# Reading a minibinder interface against a Bacteroidota Hsp90 activator homologue domain

A tryptophan on a proline-rich loop is the most distinctive residue of this binding site, which also includes several methionines and acidic side chains. The target was an Activator of Hsp90 ATPase homologue 1/2-like C-terminal domain-containing protein from Bacteroidota, and the binder was a helical minibinder of 78 residues. All structures and binding outcomes here were estimated by computation, and none was measured.

Target sequence: MQVVKDLPNKTIRITRYFDASKEQVWRAWTEPALLDQWWAPEPWRSETKSMDFRVGGRWLYAMVGPDQSRQWCMVNYTRIEPLKVFEGDDAFCDEQGNYATDMPKMYWTTSLDKSENGTLVTVDVRFDSDADLQKIVEMGFEQGFTTGLDQLEKLLKKTA

Starting binder: SNPNLTPADRSELRLLKLQYLMHESFAMRFTRRIADIIESGDDSAEAQQKIRELTEELEESLEMMERVARKMIAIESQ

The two are predicted to dock like this:
Amino acid sequence: MQVVKDLPNKTIRITRYFDASKEQVWRAWTEPALLDQWWAPEPWRSETKSMDFRVGGRWLYAMVGPDQSRQWCMVNYTRIEPLKVFEGDDAFCDEQGNYATDMPKMYWTTSLDKSENGTLVTVDVRFDSDADLQKIVEMGFEQGFTTGLDQLEKLLKKTA
Amino acid sequence: SNPNLTPADRSELRLLKLQYLMHESFAMRFTRRIADIIESGDDSAEAQQKIRELTEELEESLEMMERVARKMIAIESQ
């Protein structure tokens, strides 16, 4: 697994291999019952309110902390090529999906490529500014997201 | 609590609390992983190097928690 920060392009790239088919990996990213099992690093959990996985659709969910506080988030899907790539604009919000003031937006591209007997996942997260990138890094994005990917690996082994 | 806090101050305090809890979660996980290596009895060079790496990550999480706590105190006391 590799994590690369590209400051000129305001991008973080994560590349991770999973010993699972593209179909299994795609389901884990696109079905809320699966997403809520791995997306948040323990002891945090994600709790989906609604998910409409289509261009122009939205995934609205809460990150629930160990103190049971809720931070609402949403992904607005902008590109979907089944089993190949999907993109979405990720933002902090309230329970109704209204944008949080002064919070960074994250522009995700998630790509799946067949590799050996499994799937190579490439995640690119782009930001509007270096300040937004730094704010997300300081919140613990790298450790949090890579912990989530480790949880996904365990989930996929149970279903492989 | 400070009655002079603006809505922006309250939003910032909420985010700082989330940041604190996230790094506290990391610190707990790093501590558990270090303890697991020690309890396994593995004293190889590889295990010792892993403990050093985990200790550095633990220290970074604890430093972030301290910085965040100071920011929250500063906002609350203005």

The binder's first helix made nearly all of the starting contacts. Each trial was compared with the parent, meaning the best design at that point, and mutations always refer to the binder.

## 1. L15F

After L15F, the binder was predicted to hold the target more tightly than the starting design did. Leu15, on the first helix, had rested against target Met103, whereas Phe15 also reached Lys135 and Met139. The larger ring probably buried more of this methionine-rich surface, and the variant became the parent.

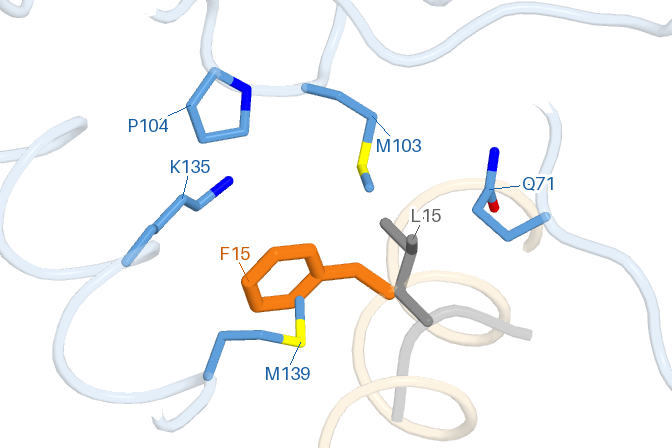
L15F is shown beside target Met103, Lys135 and Met139, with the old side chain in gray, the new one in orange and target residues in blue. Each close-up shows one of several predicted models, with close polar atoms joined by dashes; the description keeps to bonds found in a majority of the models.

## 2. F15S

In the computational screen, F15S was predicted to weaken binding. Serine only grazed target Met103 and left Lys135 and Met139 behind, while binder Gln19 lost its hydrogen bond to the target Glu138 backbone. A small polar group seemed a poor match for this greasy patch, so Phe15 stayed.

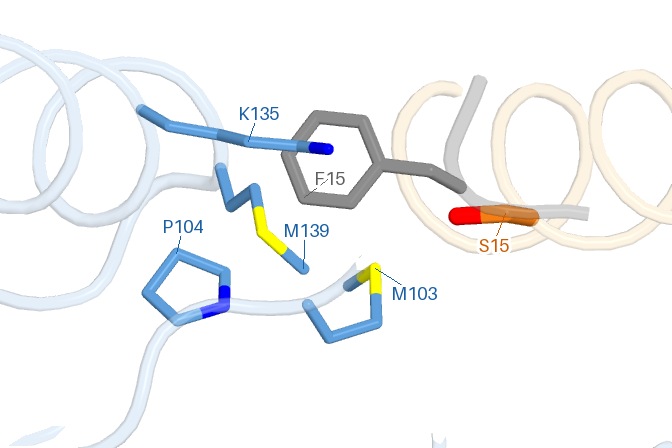
F15S is shown with target Met103, Lys135 and Met139.

## 3. Q19H+S25I

Once Q19H+S25I was in the sequence, predicted affinity was far lower. His19 preserved the glutamine's contacts with target Glu138 and Met139. Ile25 lay against target Pro43 and Trp44 but lacked the serine's hydrogen bond to the tryptophan, and binder Met22 lost contact with that ring. A branched side chain may have crowded the loop, although this rejected pair alone could not assign blame.

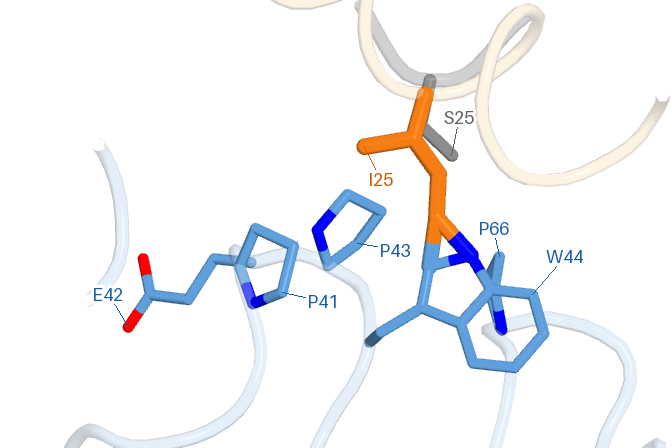
S25I is shown against the target loop from Pro41 to Trp44.

## 4. F26E+R29H

With F26E+R29H, the modelled binder held on far more loosely than the parent, and both mutations were dropped. Phe26 had covered target Gly140, Gln143 and Gly144, of which glutamate retained only Gln143. His29 settled against target Thr147, and binder Ser25 lost its hydrogen bond to target Trp44. Glycines expose backbone for a nonpolar side chain to cover, so a charge at 26 was a plausible, though unseparated, cause.

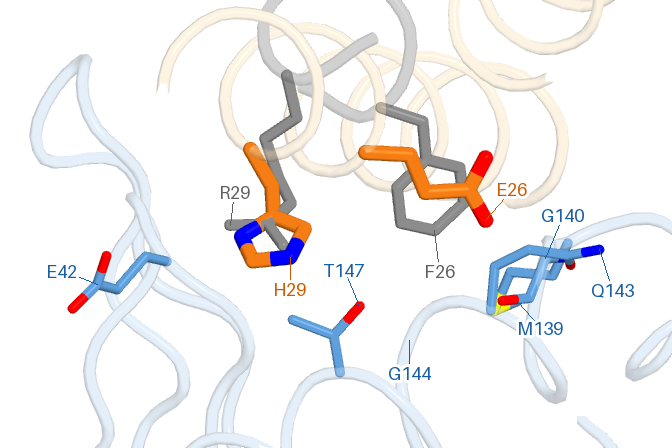
F26E+R29H is shown near target Gly140, Gln143, Gly144 and Thr147.

## 5. H23I

H23I was predicted to weaken binding. His23 had hydrogen-bonded to the backbone of target Glu138 and leaned on Met139. Isoleucine has no side-chain donor and only brushed that stretch, while binder Met64 also lost touch with target Glu138. Hydrophobicity apparently could not replace the polar contact, and histidine was retained.

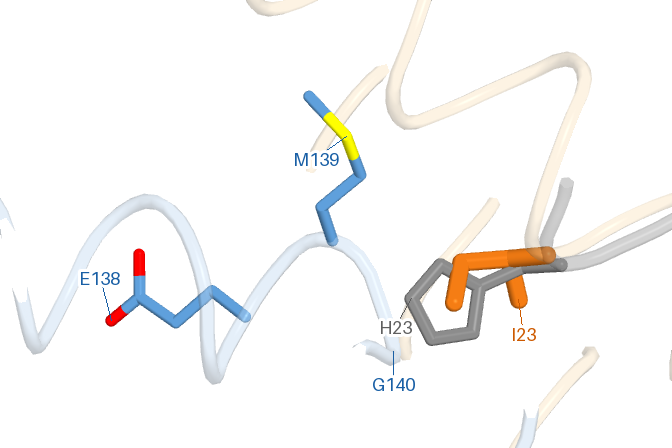
H23I is shown beside target Glu138, Met139 and Gly140.

## 6. F15G

With F15G in place, computed affinity was far lower. Glycine made no lasting contact where the ring had spanned target Met103, Lys135 and Met139. As with serine, the likely cost was lost nonpolar coverage, and the parent stood.

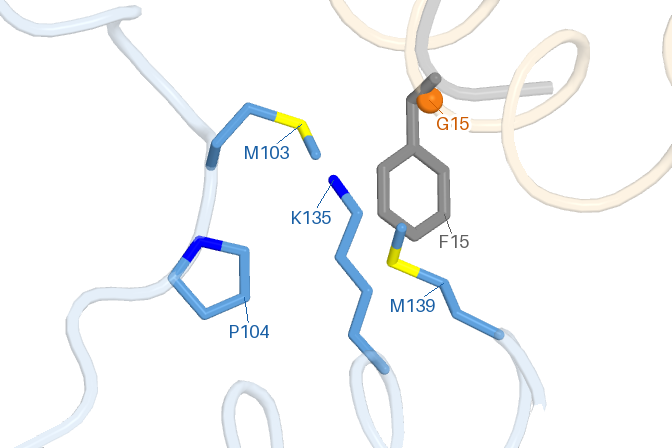
F15G is shown facing target Met103, Lys135 and Met139.

## 7. Q19H+F30H

After Q19H+F30H, the binder was expected to hold on about as tightly as the parent, which was kept. His19 again reproduced the glutamine's contacts, and His30 hydrogen-bonded to target Gln143 where phenylalanine had simply rested against it. This pointed to S25I as the main problem in trial 3, unless F30H was masking a cost of Q19H.

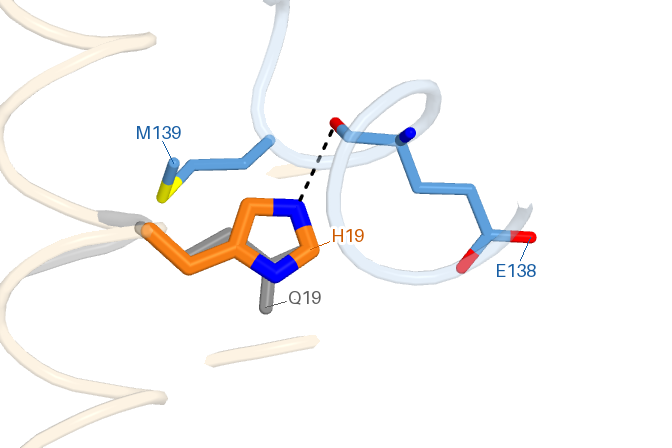
Q19H is shown next to target Glu138 and Met139.

## 8. L18M+H23W

The screen predicted that L18M+H23W would leave binding about unchanged. Met18 kept target Trp44 and Gln71 but gave up the leucine's contacts with Phe92 and Met139. Trp23, which has a ring NH as histidine does, preserved the bond to the target Glu138 backbone and extended to Gly140 and Gln143. A loss and a gain may have cancelled, and neither mutation was adopted.

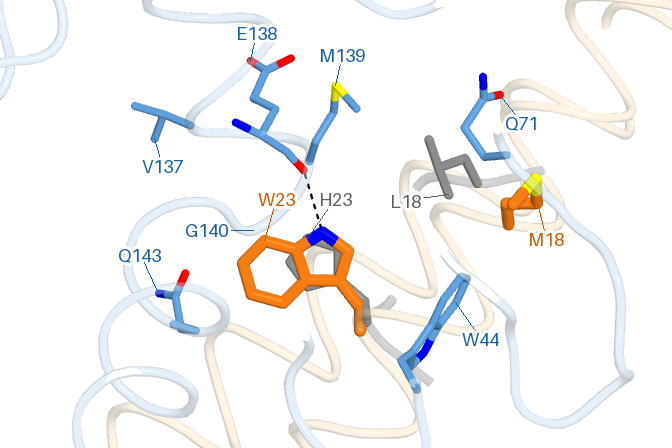
L18M+H23W is shown with target Trp44, Gln71, Glu138, Met139 and Gln143.

## 9. S25A+R29F

Once S25A+R29F was introduced, predicted affinity fell. Ala25 stayed against target Pro43 and Trp44 without a hydrogen bond, and Phe29 lay on target Glu42 and Thr147. Elsewhere, binder Arg14 gained a salt bridge to target Asp102, while binder Leu18 slipped off target Trp44. These mixed changes offered no single explanation, and the pair was discarded.

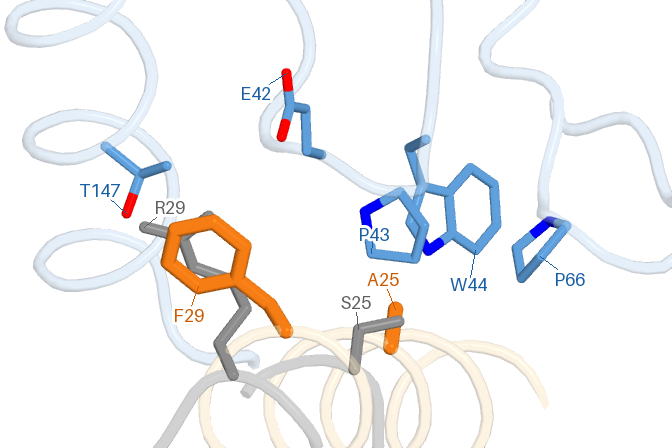
S25A+R29F is shown near target Glu42, Pro43, Trp44 and Thr147.

## 10. L18F+Q19Y

After L18F+Q19Y, the predicted hold was looser than the parent's. Phe18 kept target Trp44, Gln71 and Phe92 but lost Met139. Tyr19 touched target Met139 but gave up Glu138, including the backbone hydrogen bond. Adjacent aromatic rings may have been hard to accommodate, and neither was carried forward.

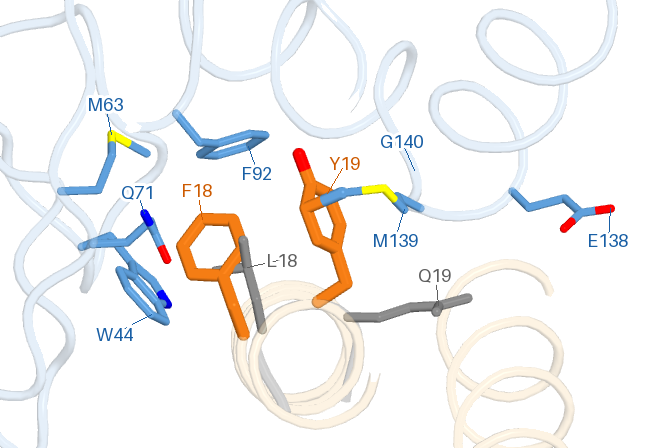
L18F+Q19Y is shown among target Trp44, Gln71, Phe92, Glu138 and Met139.

## 11. S25N+F30Y

S25N+F30Y was computed to weaken binding, leaving the parent in place. Asn25 kept target Pro43 but did not reproduce the serine's bond to Trp44, and Tyr30 only skimmed target Gln143. Both positions lost contact despite growing larger, so either could have been responsible.

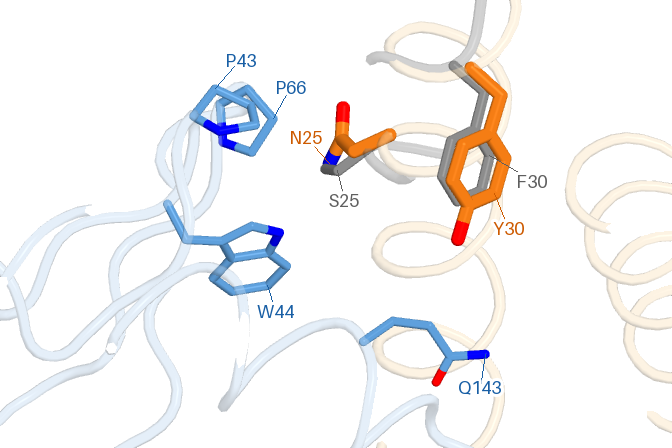
S25N+F30Y is shown with target Pro43, Trp44 and Gln143.

## 12. R29N

With R29N in the sequence, predicted affinity was higher. Arg29 had made only glancing contact with target Glu42 and Thr147, whereas asparagine hydrogen-bonded to the Glu42 backbone. Binder Met22 and Phe26 gained target Met139 and Pro41, respectively, and binder Arg33 formed a salt bridge with target Asp150. The short amide probably seated the helix better against the loop, and this became the parent.

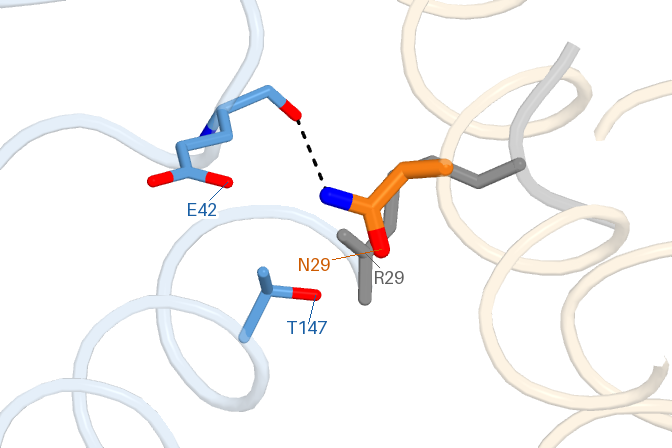
R29N is shown beside target Glu42 and Thr147.

## 13. L18F

After L18F alone, the modelled binder held on more loosely than the new parent. Phenylalanine added target Trp44 and Phe92 to the Gln71 and Met139 contacts that leucine made in this parent. However, binder Met22 lost target Met139, binder Asn29 lost its backbone bond, and binder Lys50 lost a salt bridge to target Asp150. The extra local bulk seemed to disturb the wider fit, so Leu18 stayed.

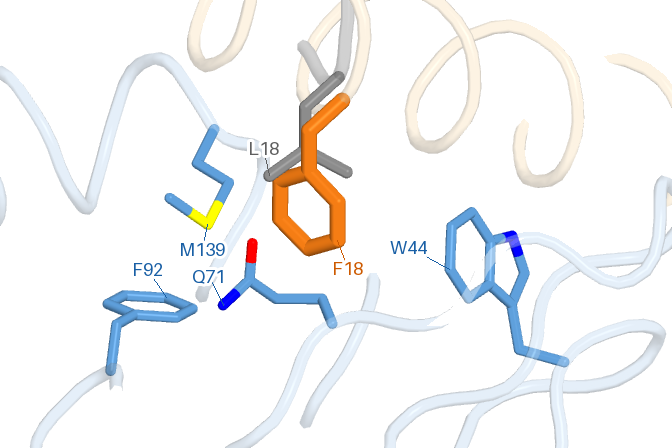
L18F is shown among target Trp44, Gln71, Phe92 and Met139.

## 14. N29K

N29K was predicted to weaken binding and was rejected. Lysine hydrogen-bonded to target Thr147 instead of the Glu42 backbone, and the salt bridge from binder Arg33 to target Asp150 disappeared. Like arginine, this long cation appeared to fit less well than the short amide, despite the nearby glutamate.

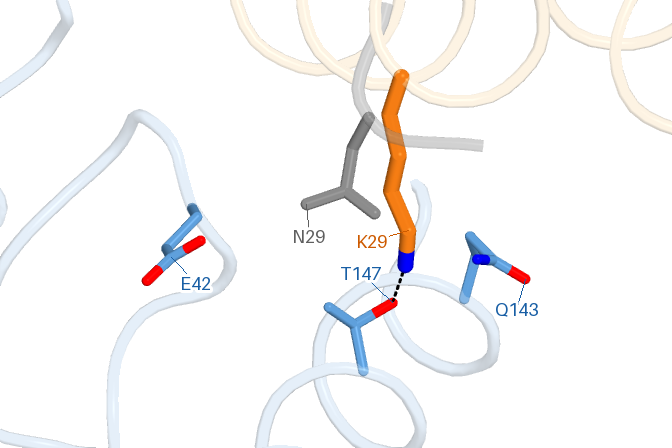
N29K is shown near target Glu42, Gln143 and Thr147.

## 15. E57N

Once E57N was in place, computed affinity was essentially unchanged. Glu57, on the binder's second helix, sat close to the like charge of target Glu142. Asparagine removed that pairing and still touched target Gln143. Any repulsion was presumably minor, and the parent kept its glutamate.

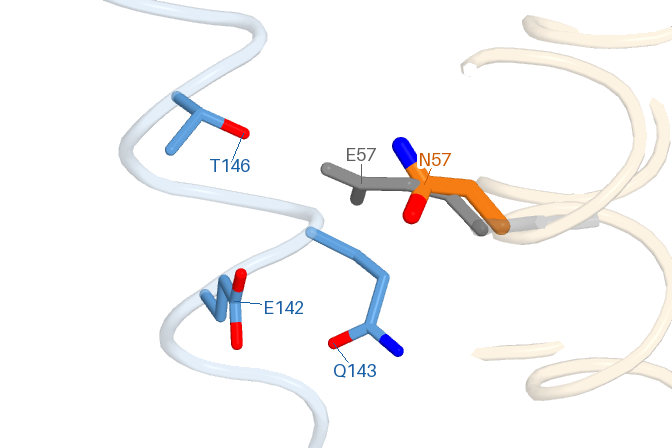
E57N is shown with target Glu142, Gln143 and Thr146.

## 16. H23N+S61A

After H23N+S61A, the binder was expected to hold on more loosely, and the pair was dropped. Asn23 hardly reached target Glu138 and Met139 and made no backbone bond. On the second helix, Ala61 lost the serine's faint contact with target Gln143. Asparagine may have been too short for position 23, although its effect was not isolated.

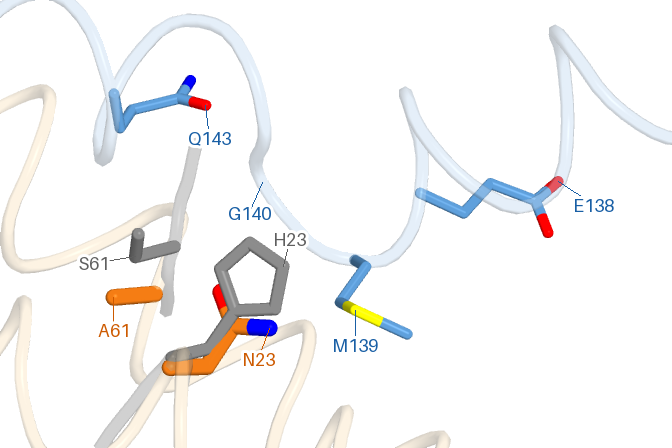
H23N+S61A is shown near target Glu138, Met139 and Gln143.

## 17. F15L+S25G

In the screen, F15L+S25G was predicted to strengthen binding. Leu15 kept target Met103 and Lys135 but lost Met139, and Gly25 sat lightly by the target loop with no bond to Trp44. Binder Leu18 gained target Phe92, and binder Gln19 moved its hydrogen bond from the backbone of target Glu138 to that of Lys135.

The contacts at the mutated positions did not explain the gain. Since phenylalanine had beaten leucine in trial 1, glycine may have let the helix settle differently, but it was never tested alone. Both mutations entered the parent.

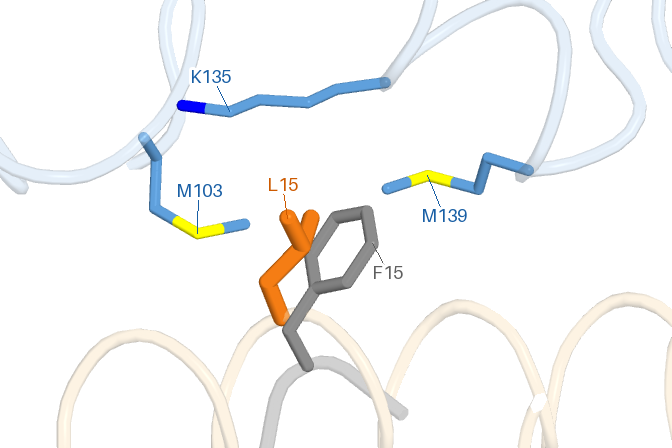
F15L is shown beside target Met103, Lys135 and Met139.

## 18. F26L+V68I

With F26L+V68I added, predicted affinity rose. Leu26 still covered target Pro41, Gly140 and Gln143, though no longer Gly144. On the second helix, Ile68 just reached target Glu138, where valine had made no steady contact. A better fit at 26 or improved packing around 68 could have contributed, and both were carried forward.

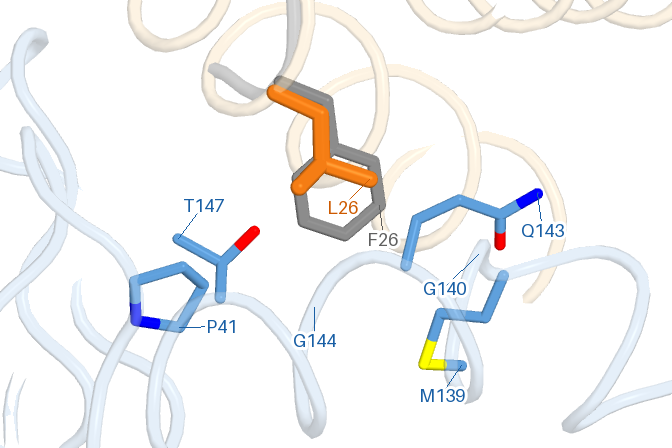
F26L is shown against target Pro41, Gly140, Gln143 and Gly144.

## 19. Q19D

After Q19D, the predicted hold was looser than the parent's. Aspartate kept target Met139 but lost Glu138 and the bond to the Lys135 backbone, while binder His23 lost a bond to the target Gly140 backbone. Aspartate is shorter, lacks the amide donor and brings negative charge near target Glu138, any of which could have hurt. Gln19 stayed.

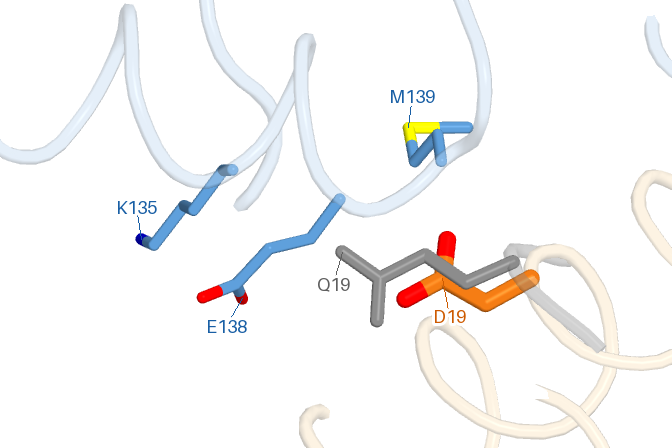
Q19D is shown with target Lys135, Glu138 and Met139.

## The resulting design

The best design was the one from trial 18, which was predicted to bind far better than the start. It differed by S25G+F26L+R29N+V68I, with position 15 back at leucine.

Final binder: SNPNLTPADRSELRLLKLQYLMHEGLAMNFTRRIADIIESGDDSAEAQQKIRELTEELEESLEMMERIARKMIAIESQ

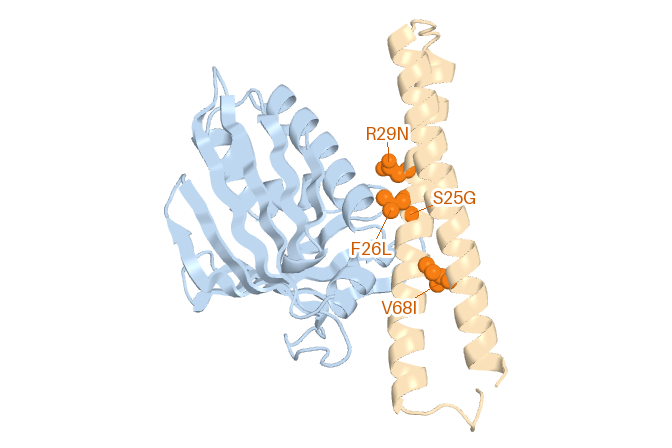
The final complex is shown with the target in pale blue, the binder in pale orange and the side chains that differ from the start as orange spheres.

## What this target wants from a binder

The predictions favored one main helix with a nonpolar face of moderate bulk. Binder Leu15 covered target Met103 and Lys135, binder Leu18 met target Phe92 and Met139, and binder Leu21 and Met22 lay against target Trp44. Leucine or phenylalanine served at binder positions 15 and 26, whereas 18 preferred leucine to phenylalanine.

They also favored polar side chains that reached the target's backbone: Gln19 to target Lys135 or Glu138, a ring donor such as His23 to target Glu138, and Asn29 to target Glu42. Binder Arg14 and Arg33 flanked these with salt bridges to target Asp102 and Asp150, though neither arginine was mutated. Beside the tryptophan loop, the best designs carried glycine or serine at binder position 25.

The choices to avoid on the binder were glycine or serine at 15, aspartate at 19, isoleucine at 23 and long cations at 29. Larger residues at 25, glutamate at 26 and asparagine at 23 also looked unfavorable, but those predictions came only from paired mutations.